# Swapping residues in a nanobody against dihydroneopterin aldolase

The target is 7,8-dihydroneopterin aldolase, a folate biosynthesis enzyme, from a Flavobacteriales bacterium.

Target sequence: MTIVVTSSGAERKFYVMSTICLNNMEVYAYHGVFEVEQKVGQWYTVNLEIDVDFSEAAINDDLKGTIDYSKLNEIIRKEMTVKSRLIEHVAHRIANCVLETFPNIEGGTLSIAKKNPPVQGEMESVEVVIEL

Starting nanobody, numbered sequentially: QVQLVESGGGSVQAGGSLRLSCAASGSTSDYNYMAWFRQAPGKGREGVAVINNGGFSYDAVKGRFTISQDNAKNTLYLQMNSLKPEDTAMYYCAALKATRDSSGYPVLDDDDYWGQGTQVTVSS

Structure prediction before any mutation:
């Protein structure tokens, strides 16, 4: 966080980097190419990090200039209900919807982790990660 | 058509064990998978274990619950060990039919059959 003082002496806070994070969203969904995945389903963990300059919203206590994280949550949960073969495709749909809805996003990261992957061997999850 | 009747539920203290049974009447040969699901109050239904040739348990219960099948008795089992209060739920047996469309993907609207459930309550 960077603080900038104007020539009038008024303090204006200028965040060099500001980020909104939705952490560890647990969603039960039915994605996959195997029959058992689409019939039984499994838990997914979704993480979204978005880079957005919310300095004016933070300074003024005003919803303008920030992003409503309840809308982000809604987008993610809705897109997770649309059954898909590949979690890469689900990630693509979420990213597109988020970026179209909030064009002021400067970047970020989206991850979707599938728990209980039906693969040989033991692993906690399979995760796809995309940069916005 | 198939009818599924679960039994073996009940109350048990944490650390205890229960064995759930699911008796099937009718032919199960048209169903690709047999499975156990559970639903706690105020939560969505989730998969617990599934079997078609070998058993598979989900992460929340891996190492503690084992699914098995006795084809001679037409019965599915869920052995539940090291029970925890978070295992408290209504447990359902399901027969899952999975067919493929012309593109080779599962047809998700196939006729699945569900039992009425058996309650498991784990006290601390």
């Amino acid at each position: 966080m960077t603080i900038v003082v104007t020539s009038s002496g008024a303090e204006r806070k200028f965040y060099v980097m500001s980020t909104i994070c939705l952490n560890n969203m647990e969603v039960y969904a039915y994605h996959g190419v195997f029959e058992v995945e689409q019939k039984v389903g499994q838990w997914y963990t979704v993480n979204l990090e978005i880079d957005v300059d919310f300095s004016e919203a933070a300074i003024n206590d005003d919803l303008k200039g920030t992003i409503d994280y309840s809308k982000l949550n809604e987008i993610i949960r809705k897109e997770m209900t649309v059954k898909s073969r590949l979690i890469e495709h689900v990630a693509h749909r979420i990213a597109n919807c988020v970026l179209e809805t909030f064009p002021n996003i400067e970047g970020g990261t989206l991850s979707i982790a599938k728990k209980n992957p039906p693969v040989q061997g033991e692993m906690e999850s399979v995760e796809v990660v995309i940069e916005l | 058509q198939v009818q599924l009747v679960e039994s073996g539920g009940g109350s048990v203290q944490a650390g205890g064990s229960l064995r759930l049974s699911c008796a099937a009447s009718g032919s199960t040969s048209d169903y690709n998978y047999m499975a156990w699901f559970r639903q706690a109050p105020g939560k969505g239904r989730e998969g617990v274990a599934v079997i078609n040739n070998g058993g598979f348990s989900y992460d929340a219960v891996k190492g503690r619950f084992t699914i098995s099948q006795d084809n001679a008795k037409n019965t599915l089992y869920l052995q539940m060990n090291s029970l925890k209060p978070e295992d408290t739920a209504m447990y359902y047996c399901a027969a899952l039919k999975a067919t493929r469309d012309s593109s080779g993907y599962p047809v998700l609207d196939d006729d699945d059959y569900w039992g009425q459930g058996t309650q498991v309550t784990v006290s601390s």

The site centres on a target helix running from Glu35 to Val40, flanked by strands and by loops carrying Arg85, Asn116 and Pro118. All structures and outcomes here are computed, and none has been checked by experiment.

Each mutant is compared with the baseline, the best design so far. Swaps always refer to the binder.

## 1. p.Arg100Phe

Is this swap favourable or unfavourable for binding?

Prediction: Unfavourable. In CDR3, Arg100 forms a salt bridge with target Glu35, whereas phenylalanine makes no lasting contact. A nonpolar ring probably offers that carboxylate little.

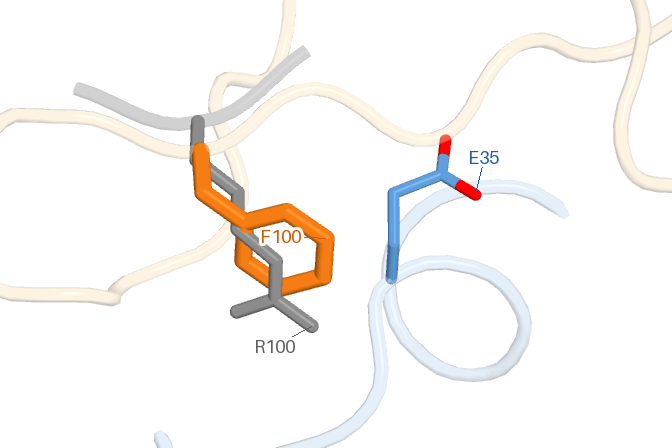
The p.Arg100Phe swap beside target Glu35, with the old side chain gray, the new orange and the target blue. In every panel, a dashed line is a polar contact in that particular model; the text goes by what most predictions agree on, which may be fewer bonds.

## 2. p.Tyr33Arg/p.Pro106His

Is binding preserved in this mutant?

Prediction: No, it is greatly reduced. In the baseline, CDR1 Tyr33 rests against target Val36, and CDR3 Pro106 against target Glu35. The mutant cannot be placed reliably, and either swap could be responsible.

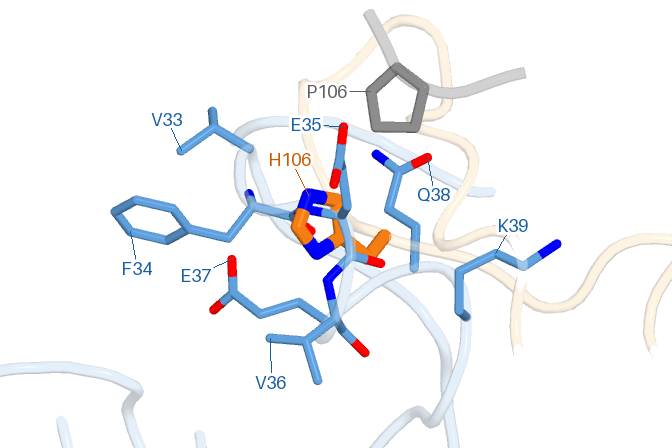
The p.Pro106His swap overlaid on the baseline pose, near target residues Val33 to Lys39.

## 3. p.Tyr58Phe/p.Asp112Tyr

Is this pair likely to strengthen binding?

Prediction: No, it probably weakens it sharply. CDR2 Tyr58 hydrogen-bonds to the target's Gly41 backbone, and CDR3 Asp112 forms a salt bridge with target Lys39. Removing both a hydroxyl and a charge may explain why no dependable pose emerges.

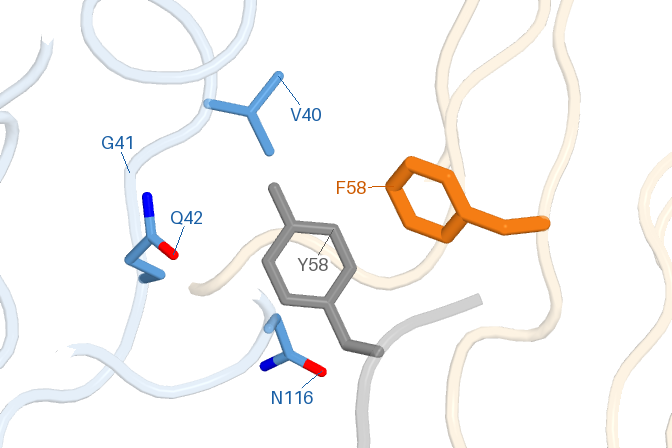
The p.Tyr58Phe swap overlaid on the baseline pose, near target Val40, Gly41, Gln42 and Asn116.

## 4. p.Tyr58Pro

Does this mutant represent an improvement in binding?

Prediction: No, a regression. Tyr58 lies against target Val40, Gln42 and Asn116, while proline only grazes Asn116. It seems too small to cover this patch.

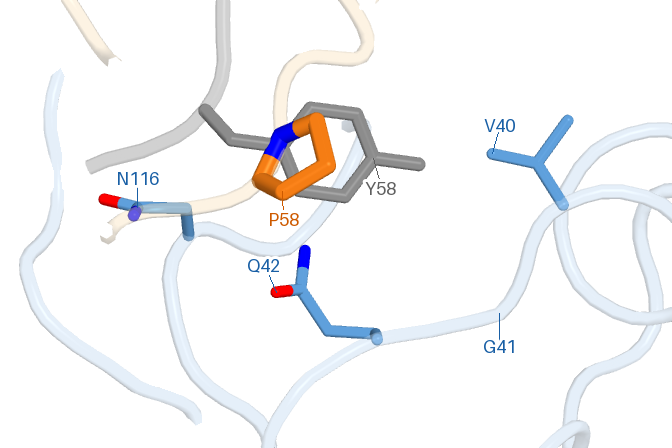
The p.Tyr58Pro swap with target Val40, Gly41, Gln42 and Asn116.

## 5. p.Asp110Glu

Is this swap likely to make the binder stickier?

Prediction: Yes, likely stickier, and it enters the baseline. CDR3 Asp110 brushes target Lys39, and the longer glutamate holds no stable contact. The benefit may be indirect, since binder Ala98 now meets target Lys39 and binder Pro106 meets target Gln38.

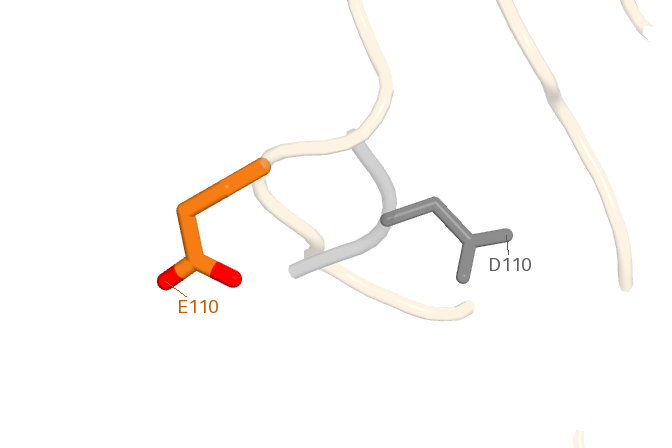
The p.Asp110Glu swap, with the old binder overlaid on the new pose and no target residue close enough to draw.

## 6. p.Asp109Ser

Is complex formation favoured or disfavoured by this swap?

Prediction: Disfavoured. CDR3 Asp109 has no persistent target contact, whereas Ser109 hydrogen-bonds through its backbone to target Lys39. Binder Tyr58 also gains contacts, so the loss goes unexplained.

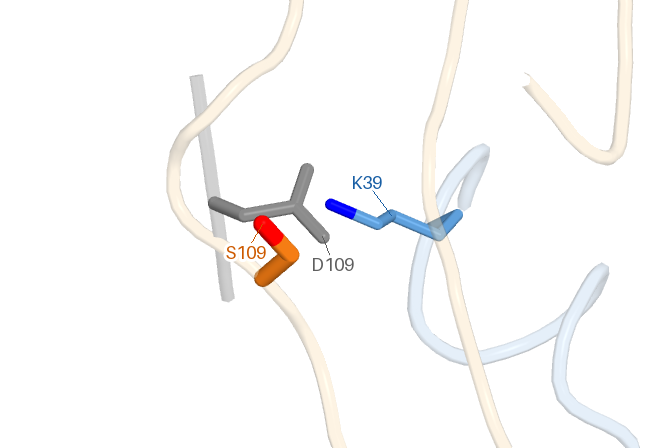
The p.Asp109Ser swap beside target Lys39.

## 7. p.Asp59Glu

Does this swap help or hinder binding?

Prediction: It helps, and is carried forward. CDR2 Asp59 only skims target Asn116, and glutamate keeps no steady contact. Neighbouring Tyr58 gains a hydrogen bond to the Asn116 backbone, which may account for the improvement.

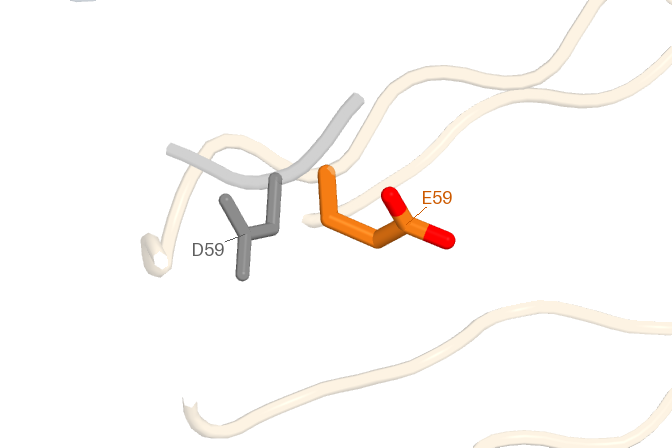
The p.Asp59Glu swap, with no target residue close enough to draw.

## 8. p.Arg100His/p.Tyr105His

Does binding survive these two CDR3 swaps?

Prediction: It is preserved and improved, and both join the baseline. Arg100's bonds to target Glu35 and the Val33 backbone give way to a light touch on Glu35. His105 leans on target Arg85 as tyrosine did, but adds a hydrogen bond. Binder Leu108 also gains contact with target Gln38 and Lys39. Neither swap can be credited alone, but the Arg100 salt bridge appears dispensable.

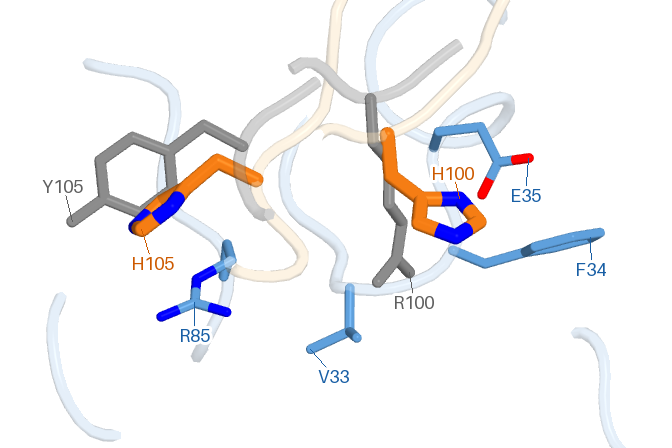
The p.Arg100His/p.Tyr105His swaps with target Val33, Phe34, Glu35 and Arg85.

## 9. p.Lys97Gln/p.Ala98Val

Is this CDR3 pair likely to tighten binding?

Prediction: No, it probably loosens it. Gln97 keeps the backbone hydrogen bond to target Lys39, and Val98 keeps alanine's contacts with target Glu35, Val36 and Lys39. However, binder Pro106, Leu108 and Asp112 each lose a packing contact, suggesting the loop sits less snugly.

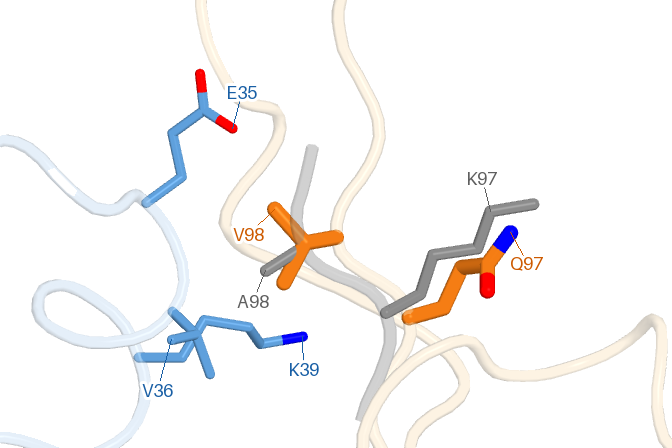
The p.Lys97Gln/p.Ala98Val swaps with target Glu35, Val36 and Lys39.

## 10. p.Pro106Ser

Does this mutant improve on the baseline's binding?

Prediction: No, a step back. Pro106 nestles against target Glu35, Gln38 and Arg85. Serine keeps Glu35 and makes backbone hydrogen bonds to target Gln38 and Lys83, but the pose shifts. Proline's rigid ring may matter more than the added bonds.

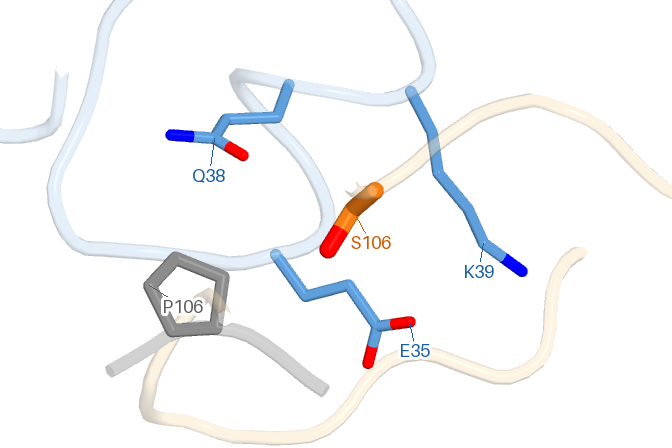
The p.Pro106Ser swap near target Glu35, Gln38 and Lys39, with the old binder overlaid on the new pose.

## 11. p.Ala98Tyr

Is the binder likely to be stickier with this swap?

Prediction: No, likely far less sticky. Ala98 fits against target Glu35, Val36 and Lys39, but tyrosine retains only Glu35. The ring is probably too bulky for a spot so close to the helix.

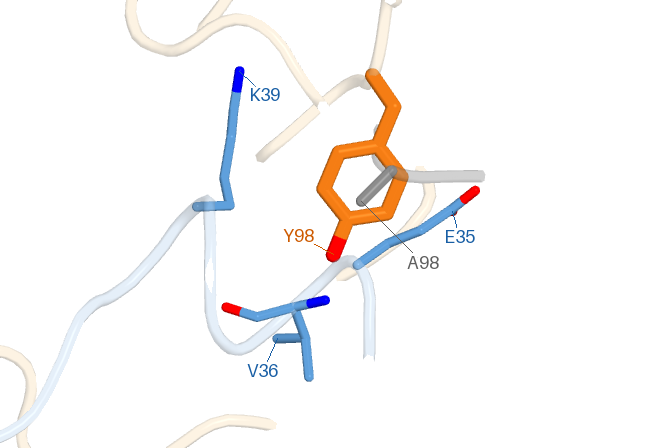
The p.Ala98Tyr swap with target Glu35, Val36 and Lys39.

## 12. p.Thr99Ile/p.Asp112Ala

Do these CDR3 swaps favour or disfavour complex formation?

Prediction: They strongly disfavour it. Thr99 scarcely reaches target Glu35, while Asp112 packs and pairs with target Lys39. The mutant has no reliable pose. The lost salt bridge is a plausible cause, though neither swap is isolated.

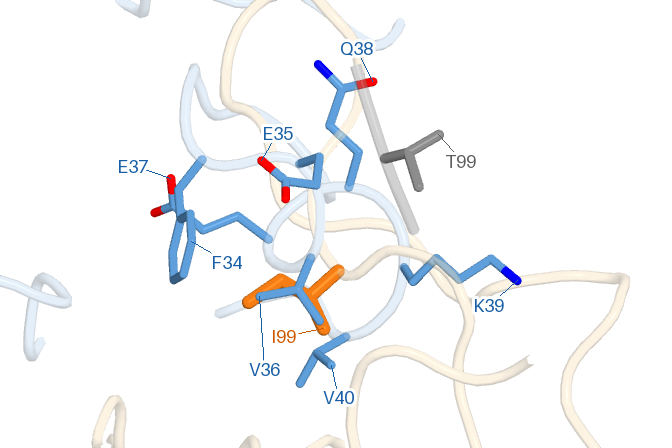
The p.Thr99Ile swap overlaid on the baseline pose, near target residues Phe34 to Val40.

## 13. p.Val50Trp/p.Pro106Ser

Is this combination favourable or unfavourable for binding?

Prediction: Unfavourable. In CDR2, Trp50 touches target Val36 and Val40, as valine does. Ser106 again trades packing on target Gln38 and Arg85 for backbone hydrogen bonds. Since serine also fares worse alone, tryptophan's own effect is unclear.

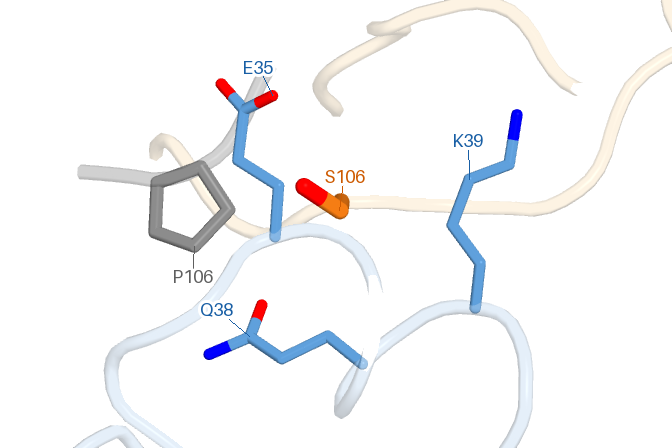
The p.Pro106Ser swap near target Glu35, Gln38 and Lys39, with the old binder overlaid on this mutant's pose.

## 14. p.Tyr58Ile

Is binding retained in this mutant?

Prediction: No, it drops steeply. In the current baseline, Tyr58 rests on target Pro118, and with isoleucine the binder cannot be positioned confidently. A branched aliphatic side chain seems a poor substitute for a broad ring with a hydrogen-bond donor.

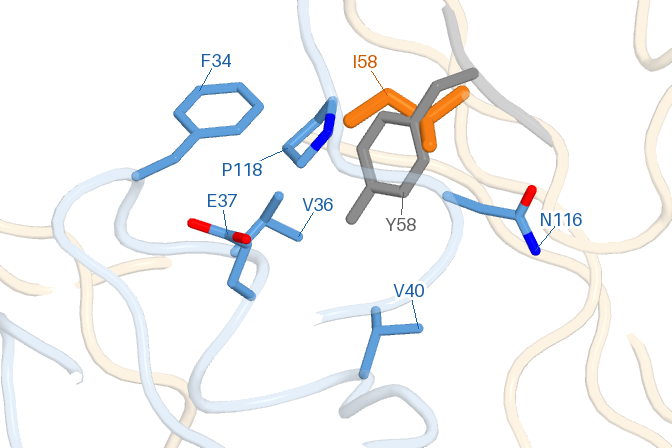
The p.Tyr58Ile swap overlaid on the baseline pose, near target Val36, Val40, Asn116 and Pro118.

## 15. p.Tyr58Leu/p.Asp112Gly

Are these swaps likely to strengthen binding?

Prediction: No, they probably weaken it greatly. They remove both the ring against target Pro118 and the carboxylate paired with target Lys39, leaving no trustworthy pose. Either loss could be responsible.

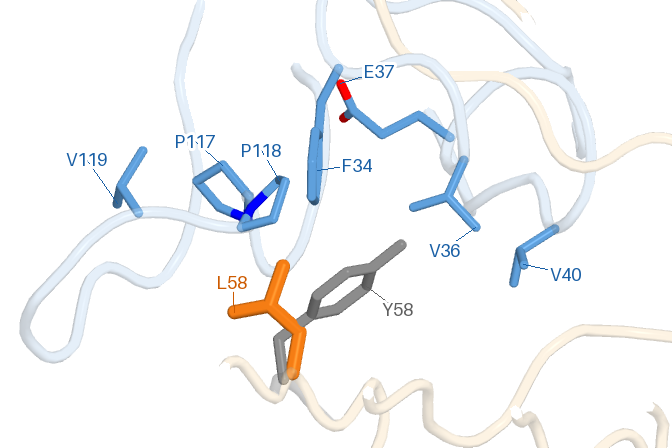
The p.Tyr58Leu swap overlaid on the baseline pose, near target Val36, Val40 and Pro118.

## 16. p.Tyr58Trp/p.Glu59His

Does this mutant represent an improvement in binding?

Prediction: Yes, an improvement, and both swaps are kept. Where Tyr58 packs only against target Pro118, tryptophan also covers Val36, Glu37, Val40 and Gln42 and hydrogen-bonds to the Asn116 backbone. His59, like glutamate, just grazes Asn116. The contacts point to the larger ring, although it is never tried alone.

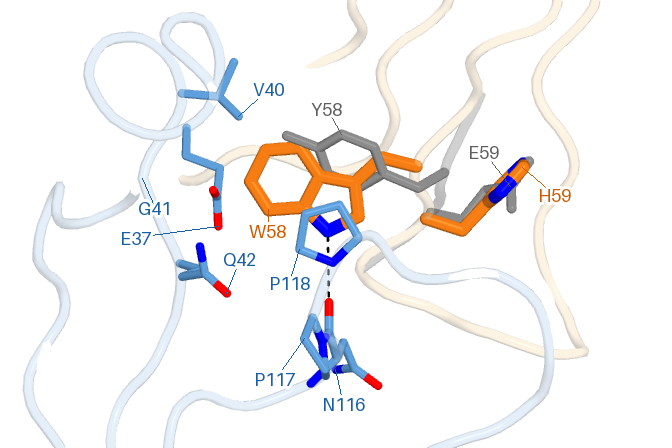
The p.Tyr58Trp/p.Glu59His swaps with target Glu37, Val40, Gln42, Asn116 and Pro118.

## What this target wants

The best design is mutant 16, predicted to bind far better than the start. It carries p.Tyr58Trp/p.Asp59His/p.Arg100His/p.Tyr105His/p.Asp110Glu.

Final sequence: QVQLVESGGGSVQAGGSLRLSCAASGSTSDYNYMAWFRQAPGKGREGVAVINNGGFSWHAVKGRFTISQDNAKNTLYLQMNSLKPEDTAMYYCAALKATHDSSGHPVLDEDDYWGQGTQVTVSS

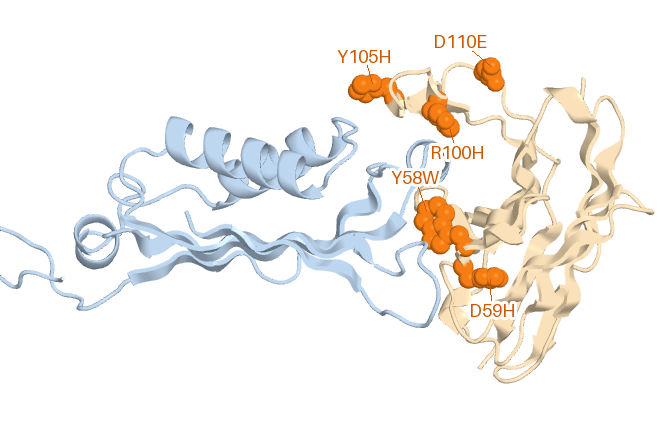
The final complex, with the target pale blue, the binder pale orange and side chains that differ from the start as orange spheres.

The predictions favour a large aromatic with a hydrogen-bond donor at binder position 58, spanning the target's helix and Asn116–Pro118 loop. Binder Tyr33, Phe37 and Val50 supply further nonpolar cover for target Val36 and Val40, while framework Glu46 and Gly47 hold target Tyr28 and Trp43.

In CDR3, they favour small Ala98 and rigid Pro106 against the helix, with polar histidines at 100 and 105 facing target Glu35 and Arg85. Glu110 is preferred to aspartate, and Asp109 to serine. Asp112 looks worth keeping opposite target Lys39, since every mutant replacing it fares far worse, though always alongside another swap.

The predictions discourage proline or aliphatic residues at 58, bulk at 98, phenylalanine at 100 and serine at 106, even where a swap adds hydrogen bonds.